# Minibinder variants against a GntR family transcriptional regulator

The target is a GntR family transcriptional regulator from Solirubrobacterales.

Target sequence: MPGGRGARSLTERTRQALLEQIHDGAFADDRLPPEAELAVQLGVSRTTLRAALHGLEADGLLTRRRRFGTFVNRHVLRSAMRLNRLVPFSTLIAQQGHEPGVRQSHRVAPASAAIAEVLRVAEGAPCVHVDRLLLAGGDPVITVEDVVPVAWLAVPLEQVHLGDSTFEFIAHSCRTPVDYSATDILARVARDGEPAGLLVVDGEPYTELLETHFSRDHDVVGLSRVRVDGSRVRLSFIRRDT

Starting binder sequence: GPEVTVRATHDNPTKPTFDVDVDGRLFWLYAEIEYDADGRHVEVRVLQFGPLDPDDPEPTLQDFIDALHEILARYRRR

Structure prediction before any mutation:
């Protein structure tokens, strides 16, 4: 009986091969060749290729554009996980038996080139940065930095409601709420004062989540950078049906 | 802590694939390994993943984190 440890279906192997090619930059302009050509290149039937492509499209990694072909959604591709974020990090801390705490502040700063590219705003556009430090029993364990252009606020800047989480901040202060997030998961090594605000010893690993928040219509509505001291707290996300 | 085993199944120096076992939860993980200019610092990023058996539950976020930290330990002393 196939399906034991280590086995993959032909469809799953095809999906993996496609993803490797996409990540390696094999497709000019992020455009896939026609199915017949791609099936030949991969040495699989068109039926197998179609199943793999369907799975990638259902995951949001590919977008079919009528009359123009099938395109890589590069932003979604860079993320390992799409999540509905219904549970604040303070809840995760409490679930692990720690007393949660939050300290927060905000500032306005011009968008860097990198932030501007992702948010699809002009470089230098004013953005609100919300910084949160989460505590477990008085120890800093998580930092969260949210970034949203000032132009996307639904209230004057001085009336922004930060709330206790990224979700509350965006829901209460911006035109469009978060529907889902695309999350990059990284392991990094602490050095040179990073991760700032946490007690991670230089040379030790920490976790970084780079999140792009999307509306129901797939527009970007915000960015977050989360840094976690994994020696003090373990992450879990609770997905909830909506 | 959890018992984590990673085994390279495609040994690409910057974009390897691993079979991963975190406390008996089995999955594959396609990663990107990036070094800074002086080669002393490294980061590991998830590119894609899936269960090894399609009938298995998907790994949790913490399973990925545990796997990535094990992978990072593998590459940080190059």
């Amino acid at each position: 009986m196939p399906g034991g440890r280590g086995a993959r279906s032909l469809t799953e192997r095809t999906r993996q091969a496609l993803l490797e090619q996409i990540h390696d930059g094999a497709f000019a302009d992020d455009r896939l060749p026609p199915e017949a050509e791609l099936a030949v290149q991969l040495g699989v039937s068109r039926t197998t290729l179609r199943a793999a492509l369907h799975g990638l499209e259902a995951d949001g990694l590919l977008t079919r554009r009528r009359r123009f072909g099938t395109f890589v959604n590069r932003h979604v591709l860079r993320s390992a996980m799409r999540l509905n974020r219904l549970v604040p990090f303070s809840t995760l801390i409490a679930q692990q038996g720690h007393e949660p705490g939050v300290r927060q502040s905000h500032r306005v700063a011009p968008a860097s080139a990198a932030i501007a590219e992702v948010l699809r705003v002009a470089e230098g556009a004013p953005c609100v940065h919300v910084d949160r430090l989460l505590l477990a029993g008085g120890d800093p364990v998580i930092t969260v930095e949210d970034v949203v252009p000032v132009a996307w606020l639904a209230v004057p800047l001085e009336q922004v409601h930060l709330g206790d989480s990224t979700f509350e901040f965006i829901a209460h202060s911006c035109r469009t709420p978060v529907d889902y997030s695309a999350t990059d998961i990284l392991a990094r090594v602490a050095r040179d004062g990073e991760p700032a605000g946490l007690l991670v010893v230089d040379g030790e690993p920490y976790t970084e989540l780079l999140e792009t928040h999307f509306s129901r219509d797939h527009d970007v509505v915000g960015l977050s950078r989360v840094r976690v001291d994994g020696s003090r707290v373990r992450l879990s996300f609770i997905r909830r049906d909506t | 802590g959890p018992e984590v085993t990673v085994r390279a199944t495609h040994d690409n120096p910057t974009k390897p694939t691993f079979d991963v076992d975190v406390d008996g939860r089995l999955f594959w993980l396609y990663a990107e390994i990036e070094y800074d200019a002086d080669g002393r610092h490294v980061e590991v990023r998830v590119l894609q993943f899936g269960p090894l058996d399609p009938d298995d539950p998907e790994p949790t976020l913490q399973d990925f984190i545990d796997a990535l930290h094990e992978i990072l330990a593998r590459y940080r002393r190059r």

All structures and outcomes here come from computational prediction, not from laboratory measurement.

## The fourth strand and the loop after it

Valine in place of Arg45, on the binder's fourth strand, underperforms the starting design in silico. The arginine lies against target Leu186, whereas the variant cannot be placed reliably on the target. A short, branched side chain may lack the reach or charge this spot needs. The starting sequence remains the working design.

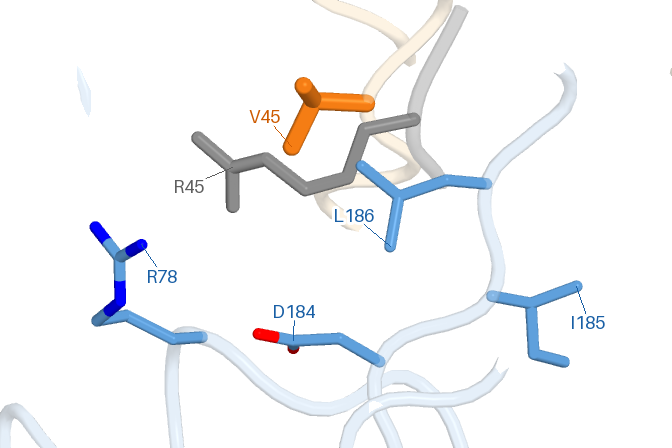
Valine (orange) in place of Arg45 (gray), overlaid on the earlier pose, with target Arg78, Asp184, Ile185 and Leu186 in blue. Each close-up shows one of several predicted models, with close polar atoms joined by dashes; the discussion ignores those that don't recur across predictions.

Lysine in place of Asp53, in the following loop, is predicted to weaken binding and is dropped. The aspartate has no lasting contact with the target, yet reversing its charge leaves the binding mode uncertain. The contacts do not explain why.

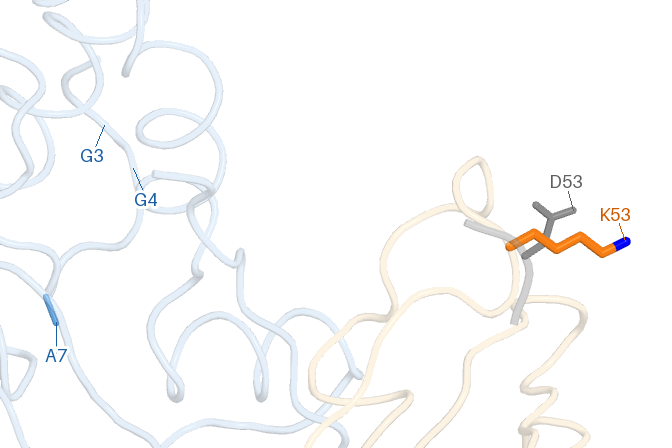
Lysine in place of Asp53, with target Gly3, Gly4 and Ala7.

With methionine in place of Leu52, in the same loop, predicted affinity falls. Leucine only grazes target Ala7 and Arg8, and the methionine variant finds no convincing position. The more flexible side chain perhaps supports the loop less well. Leucine stays.

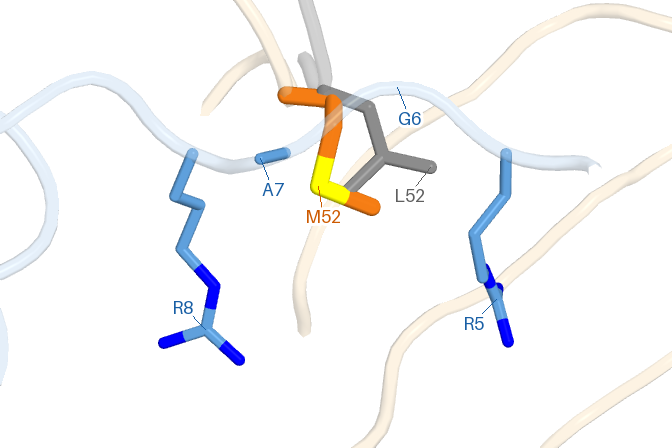
Methionine in place of Leu52, with target Arg5, Gly6, Ala7 and Arg8.

Alanine in place of Val46, on the fourth strand, far outperforms the working design in silico and is carried forward. The backbone hydrogen bond to target Ile185 survives, while valine's contact with target Ala80 goes. Elsewhere, binder His69 gains contact with target Ala187, and binder Trp28 and Leu72 lose target Glu12 and Pro205, respectively. A plausible reading is that valine crowds the junction between the paired strands, and a smaller side chain lets the binder settle.

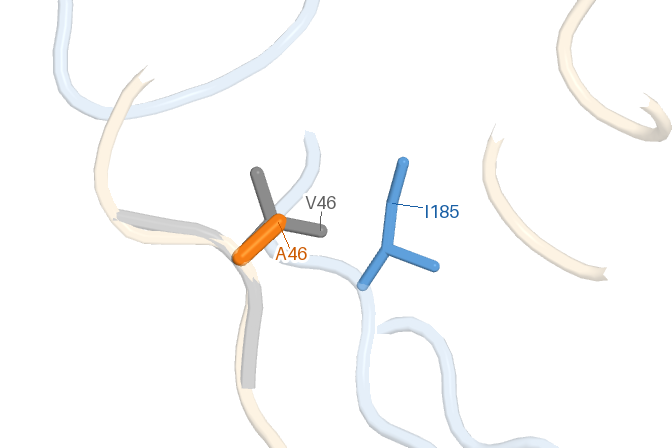
Alanine in place of Val46 beside target Ile185, with the old binder overlaid on the new pose.

## The helix and the first strand

Alanine in place of Leu68, on the binder's helix, is predicted to be severely damaging and is not kept. Leucine rests on target Ile185 and Leu186, and without it no dependable complex emerges. The methyl group probably leaves a gap in the hydrophobic packing beside the paired strands.

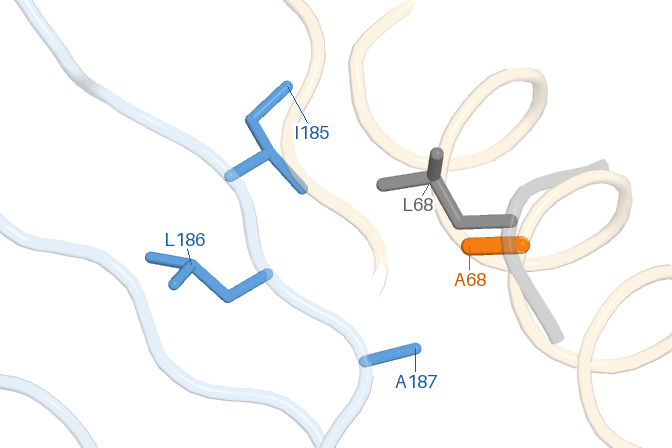
Alanine in place of Leu68, overlaid on the earlier pose, with target Ile185, Leu186 and Ala187.

Predicted affinity falls sharply with asparagine in place of His10, on the first strand, so histidine stays. Neither residue holds a consistent target contact in this comparison. The variant even adds contacts, between binder Arg45 and target Asp184 and between binder Leu72 and target Arg188, which leaves the loss unexplained.

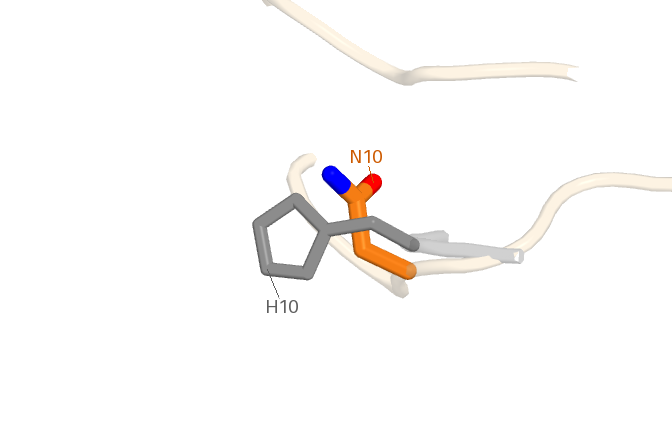
Asparagine in place of His10, with no target residue near enough to show.

Lysine in place of Leu68, on the helix, underperforms by a wide margin in silico and is set aside. Where leucine covers target Ile185 and Leu186, lysine yields no well-defined binding mode. Burying a charge against this nonpolar patch is likely costly, because the charge must shed its surrounding water.

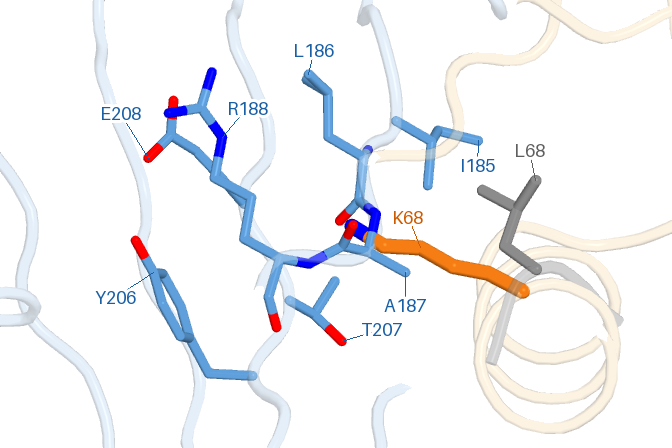
Lysine in place of Leu68, overlaid on the earlier pose, with target residues including Ile185, Leu186, Arg188 and Thr207.

## The sheet and its connecting loops

Alanine in place of His41, in the loop before the fourth strand, is predicted to strengthen binding greatly and joins Ala46 in the working design. Although His41 touches target Arg191 in the starting design, it has no stable partner by this stage, and alanine merely brushes target Val189. Binder Glu43 gains contact with target Leu186, as does binder Leu72 with target Arg188. The salt bridge from binder Asp36 to target Arg191 goes, along with the hydrogen bond from binder Arg76 to target Gly203. The benefit may come from less bulk allowing the neighbouring strand and helix to seat better.

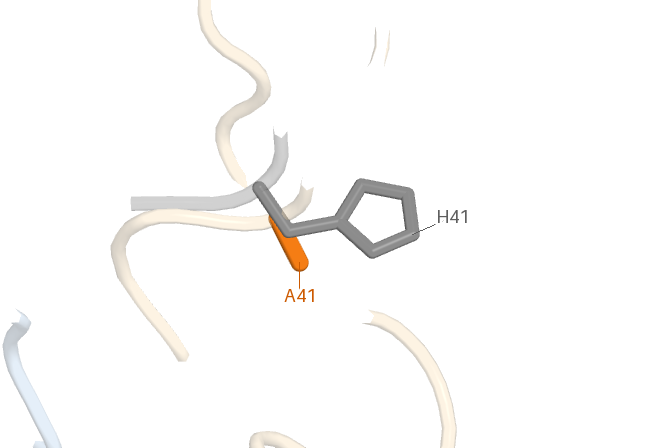
Alanine in place of His41, with no target residue close enough to draw.

Asparagine in place of Thr17, on the second strand, is predicted to be tolerated but is not adopted. Threonine lightly touches target Arg8, Gln16 and Glu20. Asparagine maintains none of these contacts, and binder Tyr30 also loses target Glu20, suggesting that they contribute little here.

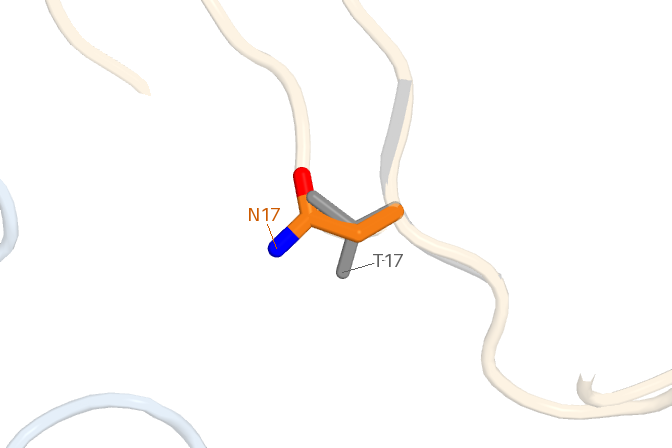
Asparagine in place of Thr17, with no target residue within drawing distance.

Glycine in place of Ala46, on the fourth strand, leaves predicted affinity about level, and alanine is retained. The backbone hydrogen bond with target Ile185 persists, though binder Leu61 and Leu68 lose contact with target Leu209 and Leu186, respectively. Taken with the valine comparison, this suggests that position 46 needs backbone pairing and little bulk.

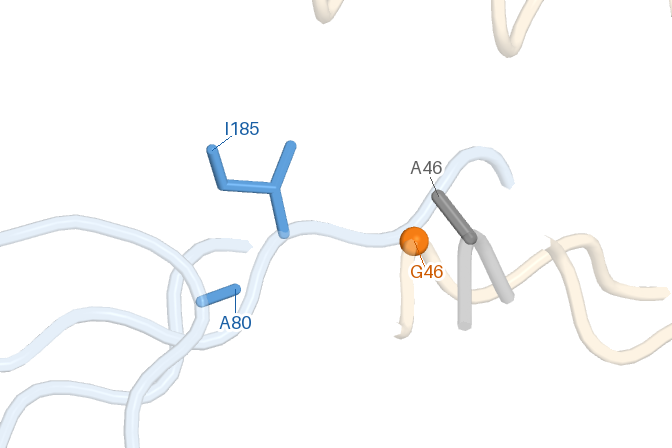
Glycine in place of Ala46, with target Ala80 and Ile185.

Glutamate in place of Lys15, in the loop before the second strand, makes little difference in silico and is not carried forward. Lysine skims target His23 and Asp24, while glutamate has no regular partner. The position is probably exposed enough to accept either charge.

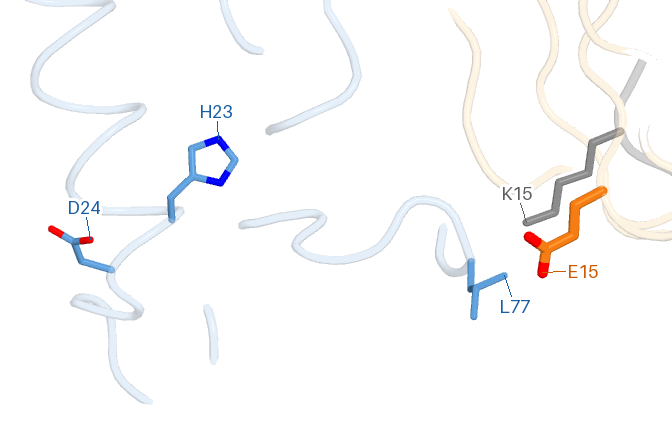
Glutamate in place of Lys15, with target His23, Asp24 and Leu77.

On the third strand, phenylalanine in place of Tyr30 is predicted to be neutral, so tyrosine remains. Both rings lie against target Glu20 and His23, and phenylalanine also reaches target Leu19. The ring appears to do the work, with the hydroxyl dispensable.

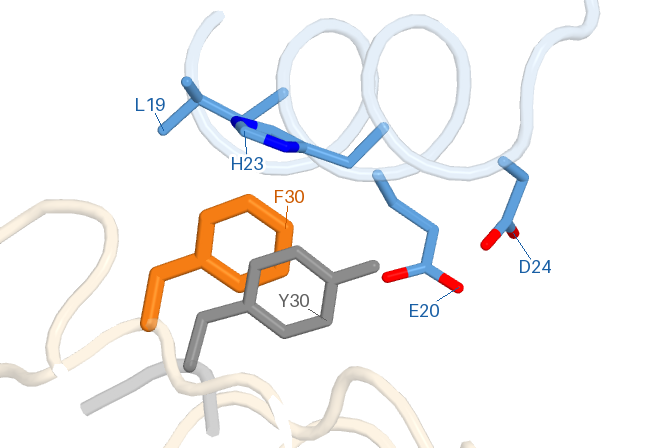
Phenylalanine in place of Tyr30, with target Leu19, Glu20, His23 and Asp24.

## The helix face

Tyrosine in place of Leu68 is predicted to weaken binding greatly and is rejected. Leucine's fit against target Ile185 and Leu186 gives way to an uncertain placement of the whole binder. With small, charged and aromatic replacements all faring poorly, this site seems to need an aliphatic side chain of about leucine's size.

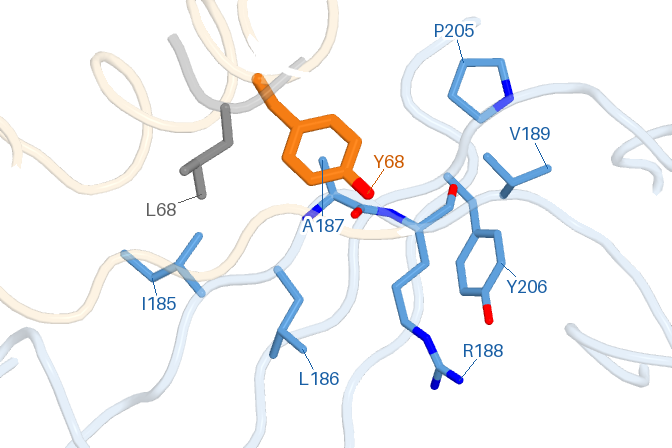
Tyrosine in place of Leu68, overlaid on the earlier pose, with target Ile185 through Val189, Pro205 and Tyr206.

With valine in place of Phe64, one helical turn earlier, predicted affinity rises, and the replacement enters the working design. Phenylalanine contacts target Met81 and Ile185, while valine keeps only the latter. Binder Glu58 gains a salt bridge to target Arg240, the backbone of binder Pro59 hydrogen-bonds to that same arginine, and binder Pro2 meets target Arg234. Removing the ring may let the start of the helix and its preceding loop approach the target more closely.

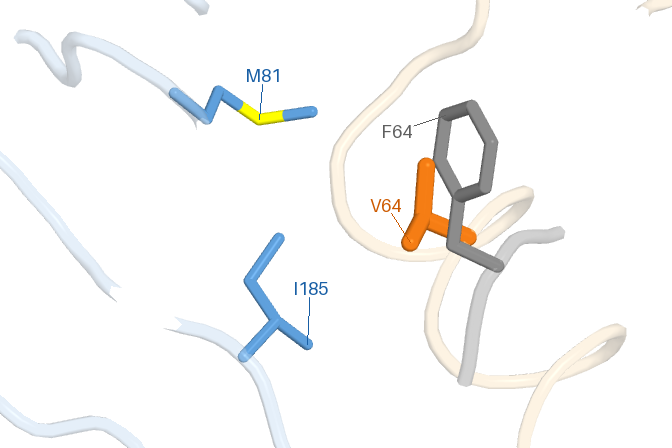
Valine in place of Phe64, with target Met81 and Ile185.

## Across the binder's strands

Proline in place of Ala8, on the first strand, performs on a par with the working design in silico and is not taken up. Neither residue engages the target consistently, although the backbone of binder Thr9 gains a hydrogen bond to target Arg8. Proline often disrupts strands, but this position apparently accommodates it.

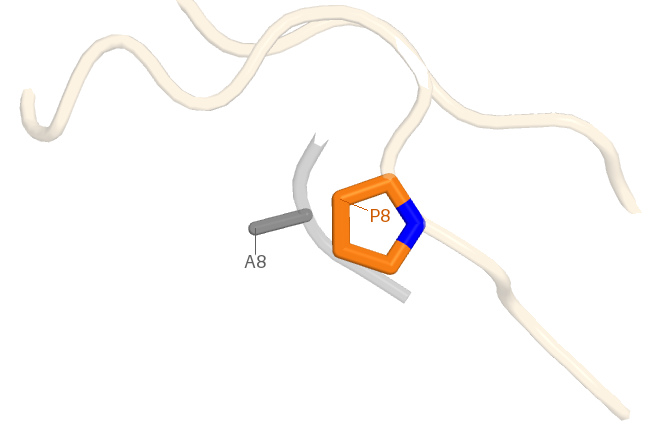
Proline in place of Ala8, with no target residue near enough to show.

Glycine in place of Glu43, on the fourth strand, is predicted to be tolerated, and the working design keeps glutamate. Glutamate lies along target Leu186 and forms a salt bridge with target Arg188, whereas glycine only grazes target Ala187 and Arg188. Binder Trp28 also loses contact with target Gln16. A new salt bridge from binder Glu34 to target Arg188 may compensate.

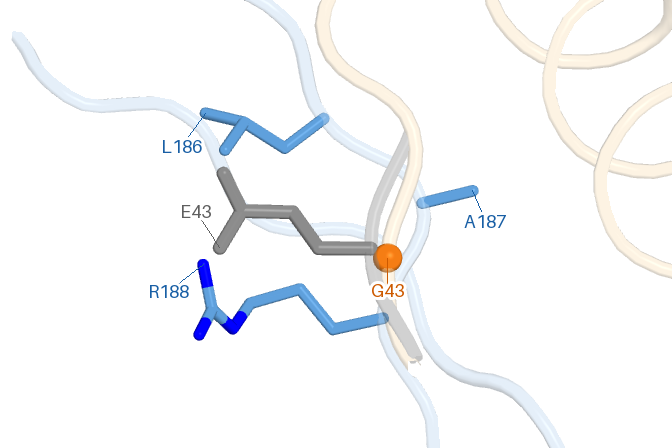
Glycine in place of Glu43, with target Leu186, Ala187 and Arg188.

Glutamate in place of Phe18, on the second strand, is predicted to be highly damaging and is discarded. Phenylalanine scarcely reaches target Arg8, yet the variant has no reliable bound arrangement. So faint a contact cannot account for the loss; the ring may instead support the binder's own core, where a charge would fit poorly.

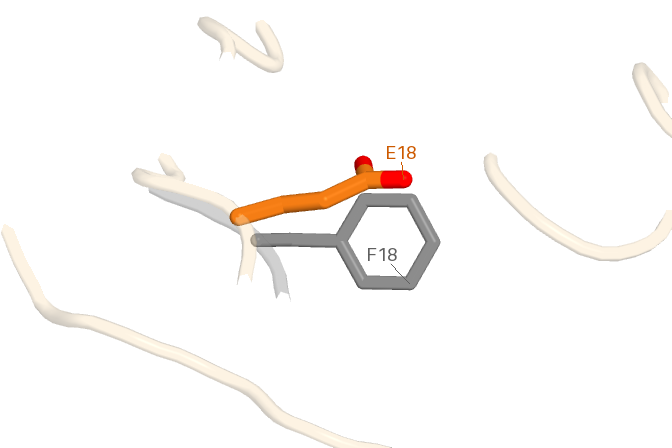
Glutamate in place of Phe18, overlaid on the earlier pose, with no target residue close enough to draw.

## The interface as a whole

The best design carries Ala41, Ala46 and Val64. It far outperforms the starting design in silico, and its interface is predicted with confidence.

Final binder sequence: GPEVTVRATHDNPTKPTFDVDVDGRLFWLYAEIEYDADGRAVEVRALQFGPLDPDDPEPTLQDVIDALHEILARYRRR

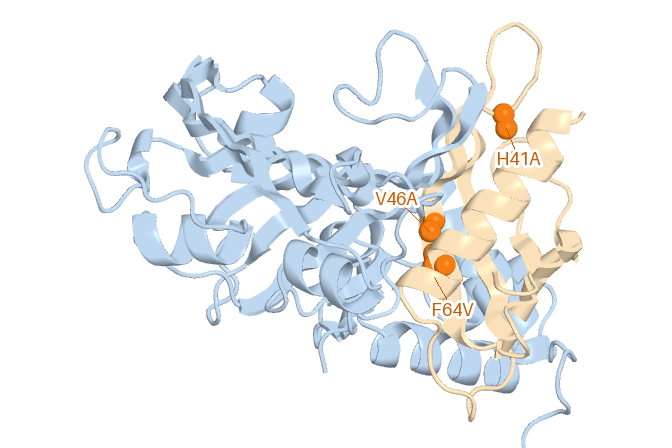
The final complex, with the target in pale blue, the binder in pale orange and the side chains that differ from the start as orange spheres.

The predictions favor a binder that pairs a strand with the target's own, with binder Val42, Val44 and Ala46 making backbone hydrogen bonds to target Val189, Ala187 and Ile185. Alongside, the helix presents aliphatic side chains at Leu61, Val64, Leu68 and Leu72 to that same target strand. Complementary charges border this core: binder Arg45, Glu58 and Asp66 pair with target Asp184, Arg240 and Arg234, respectively. The aromatic rings of binder Trp28 and Tyr30 cover the target helix from Arg15 to His23. Many of these positions are not varied here, so their roles rest on the modelled structure alone.

Among the tested binder positions, the predictions favor leucine at 68, small residues at 41 and 46, and a compact hydrophobic residue at 64. They also favor keeping Arg45, along with His10, Phe18, Leu52 and Asp53, four residues that matter more than their contacts suggest. Positions 8, 15, 17, 30 and 43 each accept the one replacement tried. The main things to avoid for predicted binding are extra bulk at 41, 46 and 64, a negative charge at 18, and a tiny, charged or aromatic side chain at 68.